Side-chain swaps in a minibinder against a bacterial nucleotidyltransferase domain-containing protein

Target sequence: MESENKNLLKLKELVTGFLKDEKVTILVFGSRARKENLPFSDVDIGIMPHNGFSDIKLALLREKIEDSSIPYKVDIVNLAEVSQGFRKEVLKDAVIWKD

Starting binder, 76 residues: PNFFERLRDEIRDSPRIRRNLEALARRLGKSLAEVEREFDEAFDFMAGNLPPGMSEERAARVARDYQGRRTERLAR

Backbone model:
């Protein structure tokens, strides 16, 4: 079994590289951030824009991940567009990938 | 008709998108025609912002993903 650490690092490098010029915070939340995940659990990624941000960029990122060799189902959420309550829950345990 | 015009019409008329546009029209007190026109404008804007040289297959996947999430959000 390929190490989850190697696959997660590959995902991190793809996502942070794709968004490197965007003014966004990138974080992981959910069971993986709490270290309560199963080996094949989804990866929940949150994007917090600092300023205006086009969701077209996220659609392109999702397609790039789908076209890659990354074995996870990856859920990407624009945190500027979720309820305040959900955002607060996400931020309690989030792991920051890019600030 | 060009590829993006056909794709736009196909996506707009798909069952999932149609349900969301009908719900949005009810919520906003607009006609379905008004909401469909707004959908077409948003679609054309998205299409103009895709990278050049993207294959039709990949462009369709991006468009379905983007428009599906957008219309679902608006209908809430």
């Amino acid at each position: 079994m390929e190490s989850e650490n190697k696959n997660l690092l590959k995902l991190k490098e793809l996502v942070t590289g794709f968004l490197k010029d965007e003014k966004v915070t990138i974080l992981v939340f959910g069971s993986r951030a709490r270290k309560e995940n199963l080996p094949f659990s989804d990866v929940d990624i949150g994007i917090m824009p600092h300023n205006g941000f086009s969701d077209i960029k996220l659609a392109l990122l999702r397609e790039k991940i789908e076209d890659s060799s990354i074995p996870y189902k990856v859920d990407i959420v624009n945190l500027a567009e979720v309820s305040q309550g959900f955002r607060k829950e996400v931020l309690k345990d989030a792991v920051i990938w890019k600030d | 008709p060009n590829f993006f015009e056909r794709l736009r019409d196909e996506i707009r008329d798909s069952p999932r998108i149609r349900r969301n546009l009908e719900a949005l029209a009810r919520r906003l007190g607009k006609s379905l025609a008004e909401v469909e026109r707004e959908f077409d404008e948003a679609f054309d804007f998205m299409a103009g912002n895709l990278p050049p040289g993207m294959s039709e297959e990949r462009a369709a996947r991006v468009a379905r993903d983007y428009q599906g999430r957008r219309t679902e959000r608006l209908a809430r």

The site is a mostly helical stretch of the target, where a hydrophobic patch of Ile56, Ala59 and Leu60 lies among charged residues: Asp55, Arg62, Glu63 and, on a loop, Glu81. The binder covers it with helix 3, helix 4 and the loop between them. All structures and binding effects here are computed, and however reasonable they look, none has been measured.

Each variant is compared with the reference, meaning the best design so far, initially the starting binder. Every swap is in the binder.

1. Q67M, in helix 4, gives a far better predicted binder and becomes the reference. Neither Gln67 nor Met67 makes steady contact with the target, and the binder's Arg73 even loses its salt bridge to target Asp55, so the contacts do not explain the gain. Methionine favors helices and might steady the binder's own fold, but that is conjecture.

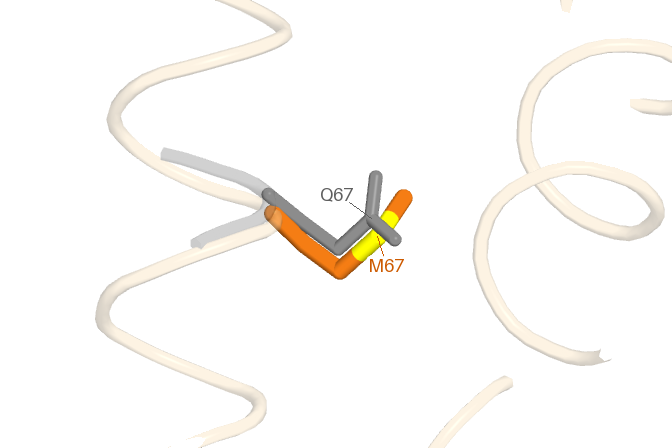
Q67M, with no target residue near enough to draw; in the close-ups the old side chain is gray, the new one orange and target residues blue. Throughout, dashed lines are the polar contacts of just the one model drawn; only those that persist from model to model count as bonds in the text.

2. With R73P, near the end of helix 4, the variant is a poorer predicted binder. Arg73 only grazes target Glu81 in the reference, and Pro73 has no steady partner. New contacts elsewhere, from binder Tyr66 to target Ala59 and from binder Arg76 to target Asp75 and Val82, do not compensate. Proline removes a positive charge and probably distorts the helix.

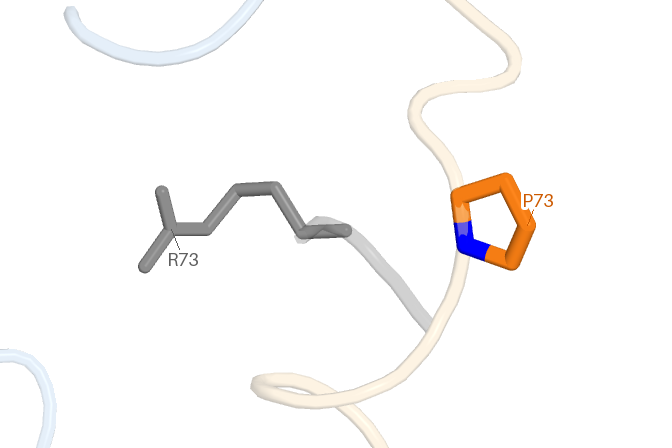
R73P, with the old binder laid onto the new pose and no target residue near enough to draw.

3. R73I makes a much poorer predicted binder, one that cannot be placed reliably on the target. Isoleucine is short, branched and uncharged, an unlikely partner for target Glu81. Although the arginine's contact is faint, a positive charge near this acidic edge may still matter.

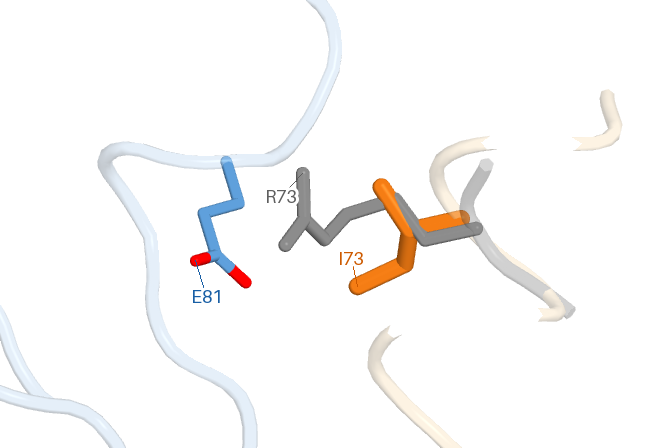
R73I beside target Glu81.

4. M54T, in the loop between helices 3 and 4, is a far poorer predicted binder, with no dependable binding mode. Met54 just brushes target Leu60, which seems too little to account for the loss. The smaller, polar threonine may fail to hold the loop in shape.

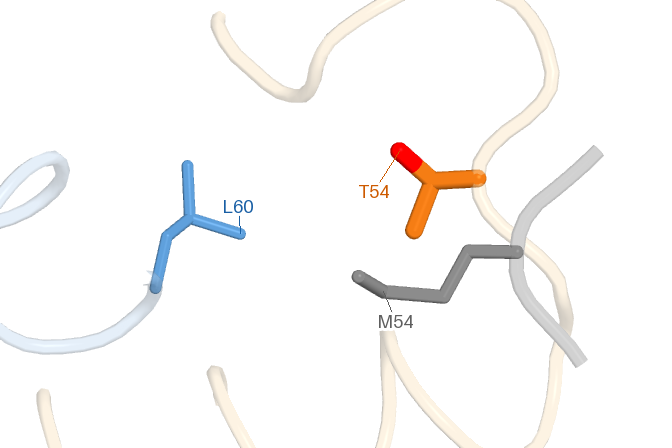
M54T beside target Leu60.

5. Swapping in methionine on helix 4, R69M, yields a better predicted binder, and Met69 joins Met67 in the reference. Arg69 lay against target Arg62, putting like charges together, whereas Met69 rests on target Asp55, Leu58 and Ala59. Elsewhere, binder Asn49 meets target Ile56, binder Asp65 meets target Ala59, and binder Arg73 regains its salt bridge to target Asp55. Relief of repulsion and added nonpolar contact probably both help.

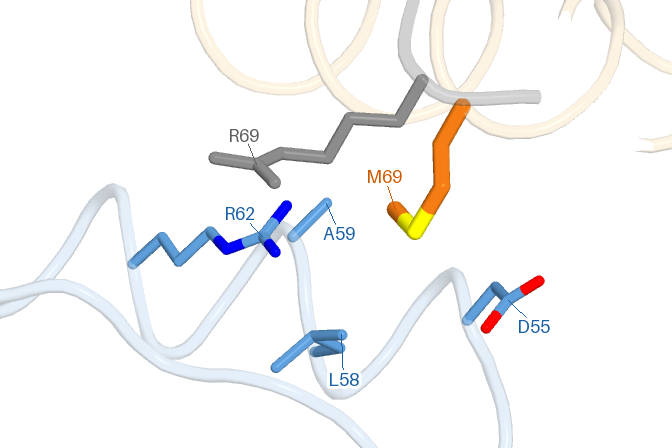
R69M among target Asp55, Leu58, Ala59 and Arg62.

6. A much poorer predicted binder comes from M46F, in helix 3. Met46 lies against target Ile56, but with Phe46 the complex has no trustworthy arrangement. Both side chains are hydrophobic, so shape is the likely issue: a rigid ring cannot bend around the isoleucine as methionine can.

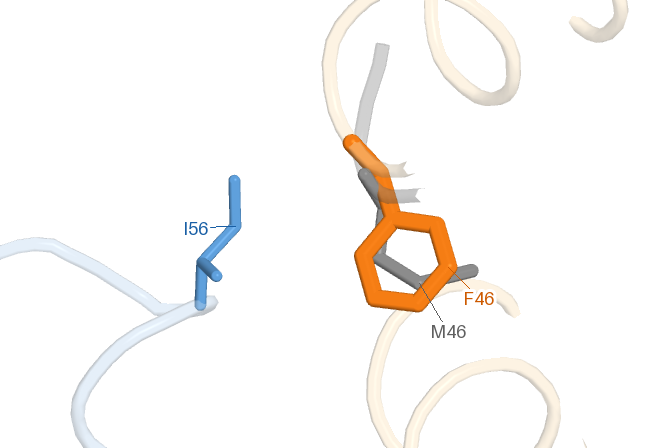
M46F beside target Ile56.

7. R58Y, early in helix 4, leaves a far poorer predicted binder whose position is uncertain. Arg58 lies along target Glu63 and Asp67 and forms salt bridges with them. Tyrosine offers bulk and a hydroxyl, but lacks the positive charge that this acidic pair appears to need.

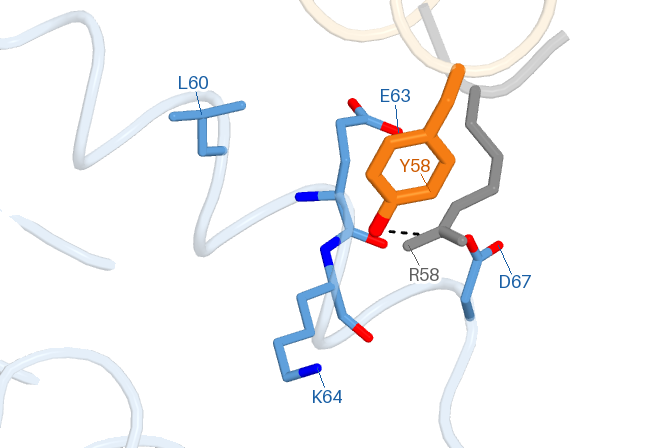
R58Y with target Leu60, Glu63, Lys64 and Asp67.

8. The Y66L variant is a much poorer predicted binder and finds no convincing seat on the target. Tyr66, in the middle of helix 4, covers target Asp55 and Ile56. Leucine keeps the hydrophobic character, but presumably lacks the reach and broad face of the ring.

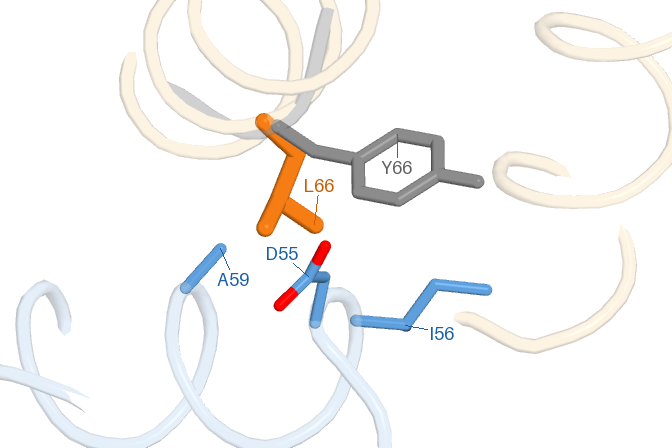
Y66L, laid onto the earlier design's pose, with target Asp55, Ile56 and Ala59.

9. N49D, in helix 3, also makes a far poorer predicted binder, without a reliable placement. Asn49 sits against target Ile56. Aspartate is almost the same size, which points to charge as the problem: a carboxylate is costly to shield from water beside a hydrophobic residue.

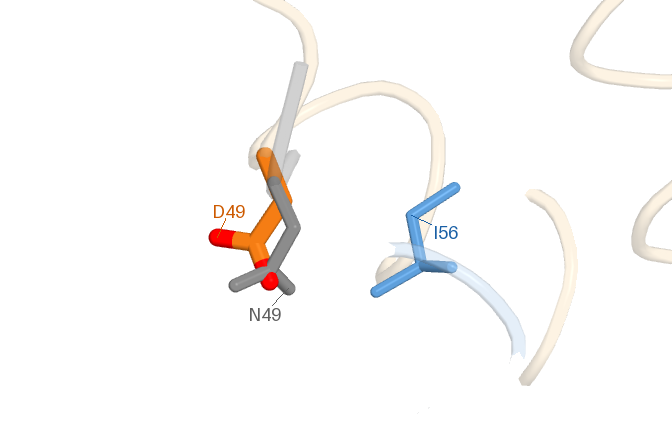
N49D beside target Ile56.

10. Proline at the same position, N49P, gives a much poorer predicted binder, and the docking is again uncertain. Proline has neither asparagine's side-chain amide nor a backbone NH. It may disturb the end of helix 3, which presents Asn49 and its neighbors to target Ile56.

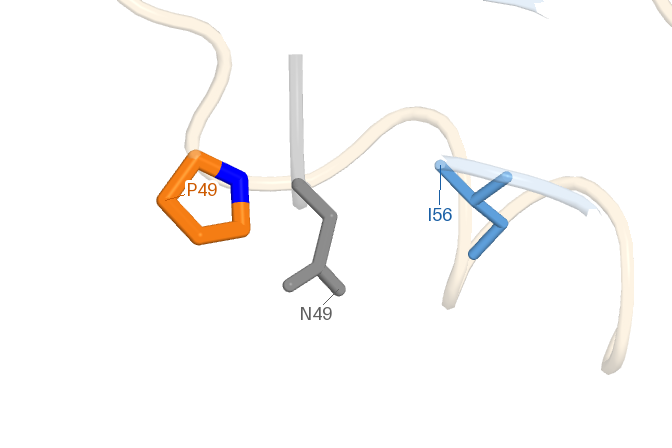
N49P, laid onto the earlier design's pose, beside target Ile56.

11. F45Y, in helix 3, is neither a better nor a poorer predicted binder to any clear degree, so the reference keeps Phe45. Either ring leans on target Ile56. The added hydroxyl gains no partner on the target and seems simply to be tolerated.

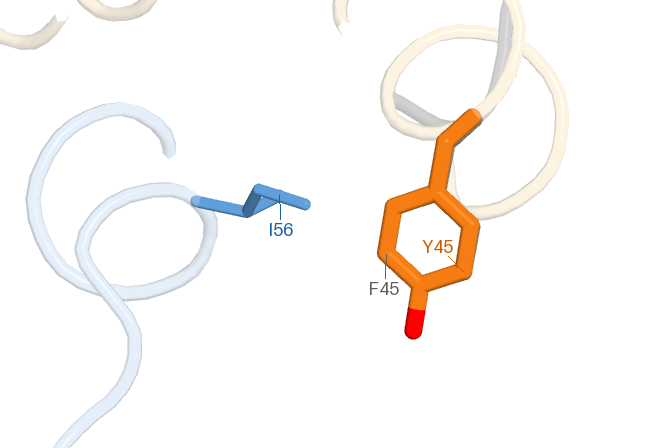
F45Y beside target Ile56.

12. Lengthening an acid in helix 4, D65E, produces a far poorer predicted binder with no well-defined position. Asp65 touches target Ala59 and forms a salt bridge with target Arg62. Glutamate preserves the charge, so the extra methylene probably crowds the interface or carries the carboxylate past its partner.

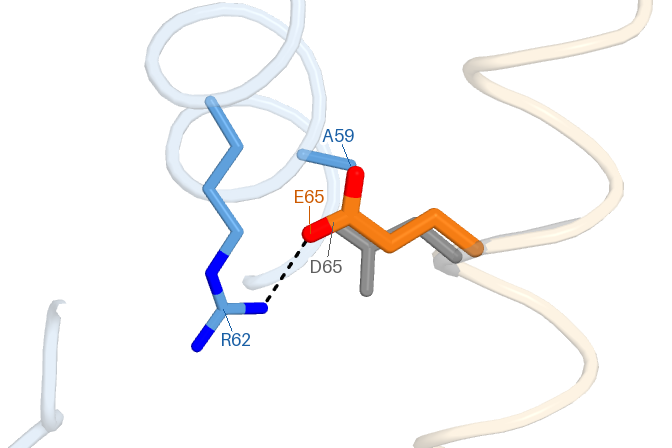
D65E with target Ala59 and Arg62.

13. D65H is likewise a much poorer predicted binder. His65 does settle against target Ala59, Arg62 and Glu63, and hydrogen-bonds to target Glu66. However, the salt bridge to Arg62 is gone, and binder Arg73 no longer lies against target Glu81. Taken with the glutamate result, this suggests that the position needs both a negative charge and a short side chain.

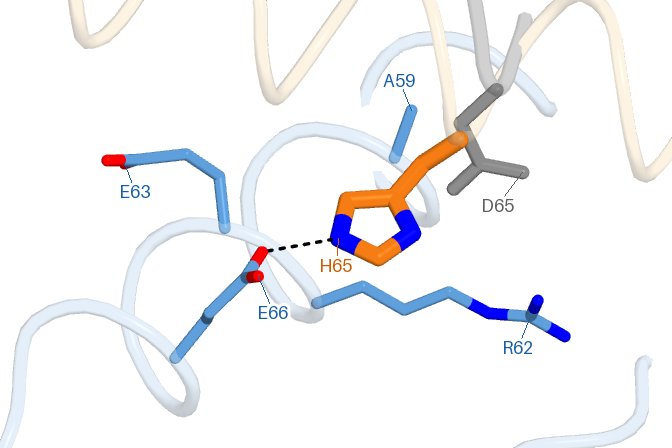
D65H among target Ala59, Arg62, Glu63 and Glu66.

14. With Y66N comes a far poorer predicted binder that cannot be docked with any certainty. Asparagine is small and polar, and is unlikely to cover target Asp55 and Ile56 as Tyr66 does. Since leucine fares badly too, the large aromatic surface looks more important than polarity or hydrophobicity alone.

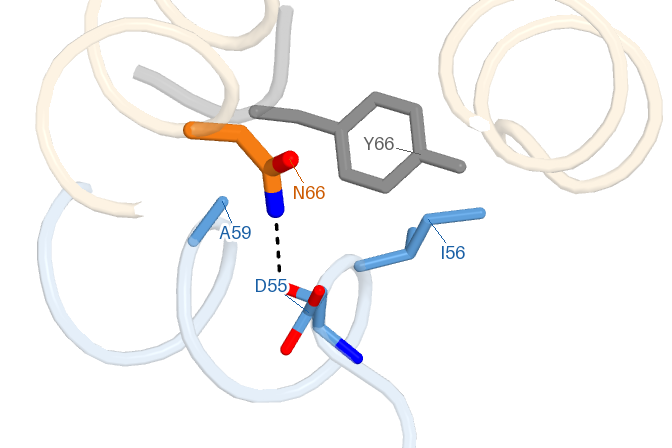
Y66N with target Asp55, Ile56 and Ala59.

15. R61M, in helix 4, is a much poorer predicted binder, and its placement is unreliable. Arg61 rests on target Glu63 and makes salt bridges to Glu63 and Asp67. Methionine can mimic arginine's aliphatic stem but not its charge. The same exchange helped at position 69, probably because that arginine faced a positive residue, while this one faces acids.

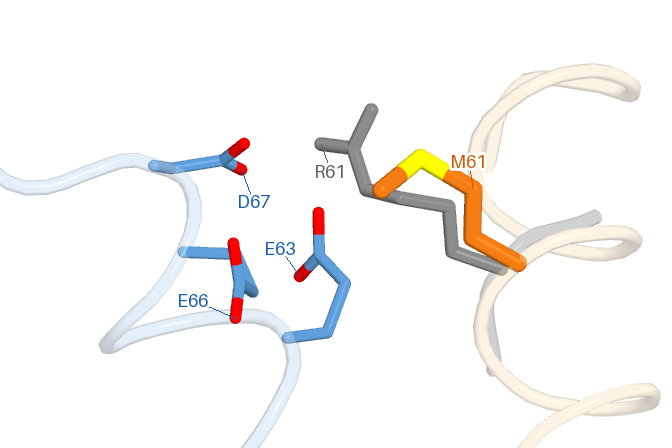
R61M with target Glu63, Glu66 and Asp67.

16. R73K makes a better predicted binder and is carried into the reference alongside Met67 and Met69. Lys73 keeps the salt bridges to target Asp55 and Glu81, while giving up arginine's close side-chain contact with Glu81. Unlike proline and isoleucine, it retains the positive charge. Its smaller head may fit between the acids more easily, though the contacts do not show why it outdoes arginine.

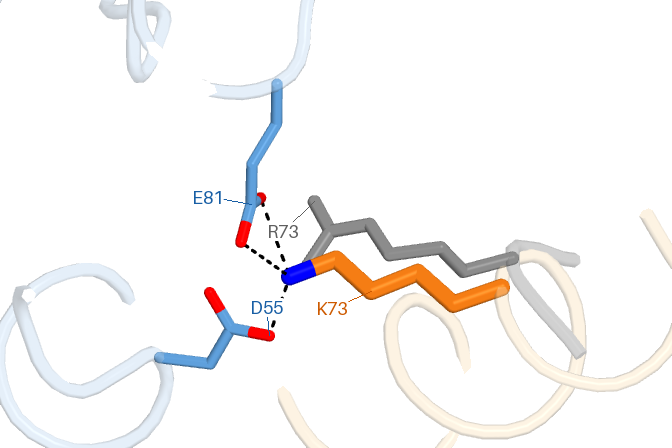
R73K with target Asp55 and Glu81.

17. The M46V variant is a poorer predicted binder. Val46 still touches target Ile56, but binder Phe45 and Asn49 both lose contact with it. A short, β-branched residue may shift how helix 3 sits on the patch. With phenylalanine also unfavorable, methionine's length and flexibility seem to be what suits this position.

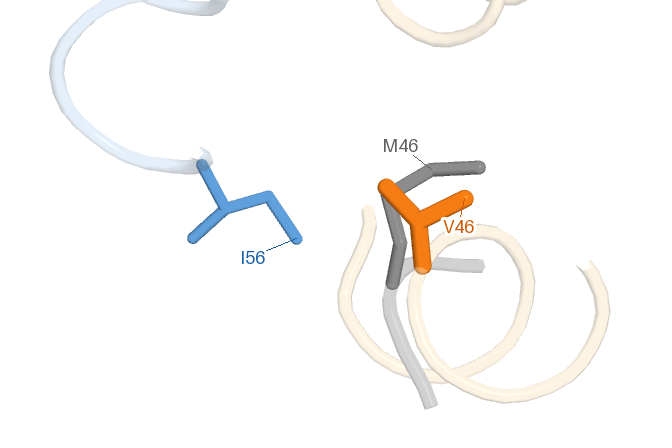
M46V beside target Ile56.

18. R58N results in a far poorer predicted binder. Asn58 stays against target Glu63 and hydrogen-bonds to target Asp67, but the arginine's salt bridges are lost. A neutral hydrogen bond is apparently a weak substitute for charge pairing here.

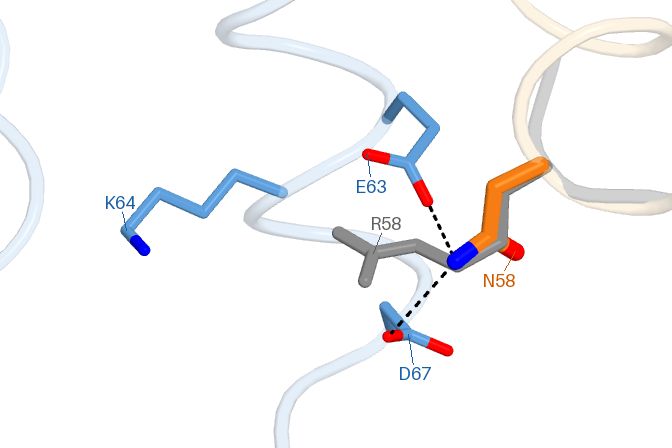
R58N with target Glu63, Lys64 and Asp67.

19. R58H gives a much poorer predicted binder as well. His58 touches only target Glu63, and the losses spread: binder Arg61 gives up its salt bridge to target Asp67, binder Asn49 leaves target Ile56, and binder Met69 leaves target Ala59. Histidine is mostly neutral at physiological pH, so it, asparagine and tyrosine all suggest that this position needs a long, positive side chain.

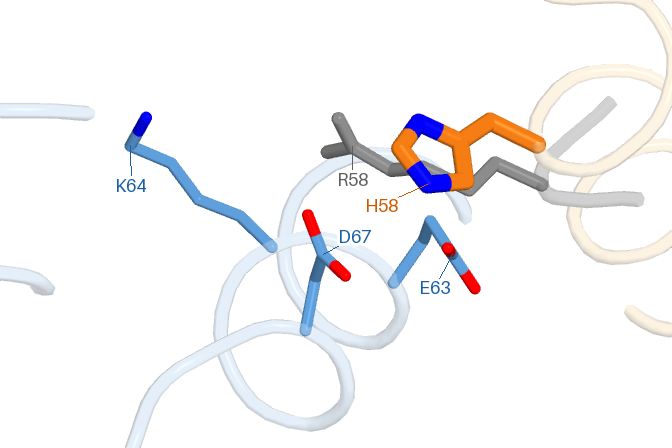
R58H with target Glu63, Lys64 and Asp67.

The best design overall is variant 16, which carries Q67M, R69M and R73K. It is a far better predicted binder than the starting design, and its interface is modelled with confidence.

Final sequence: PNFFERLRDEIRDSPRIRRNLEALARRLGKSLAEVEREFDEAFDFMAGNLPPGMSEERAARVARDYMGMRTEKLAR

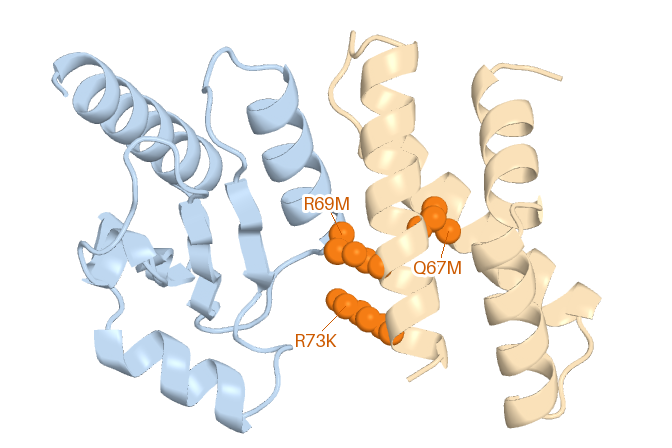
The final complex, with the target pale blue, the binder pale orange and the side chains that differ from the start as orange spheres.

The predictions favor a binder that fits closely over the target's hydrophobic patch and matches the charges around it. Target Ile56 is enclosed by an aromatic ring at binder position 45, a flexible methionine at 46, a neutral asparagine at 49 and a tyrosine at 66. Binder Pro51 and Val62, neither of which was varied, cover target Leu60, with Val62 also reaching Ala59 and Glu63. At position 69, methionine is favored against target Leu58 and Ala59. Methionines at binder positions 54 and 67 are also preferred, for reasons the interface does not reveal.

Around the patch, target Glu63 and Asp67 call for arginines at binder positions 58 and 61, and target Arg62 for a short acid at 65. Target Asp55 and Glu81 favor a positive residue at 73, with lysine ahead of arginine. The models argue against neutralizing these salt bridges, setting a positive charge beside target Arg62 or an acid at position 49, and putting proline into the contact helices. They also disfavor changing side-chain size at positions 46, 65 and 66, even when the chemistry stays similar.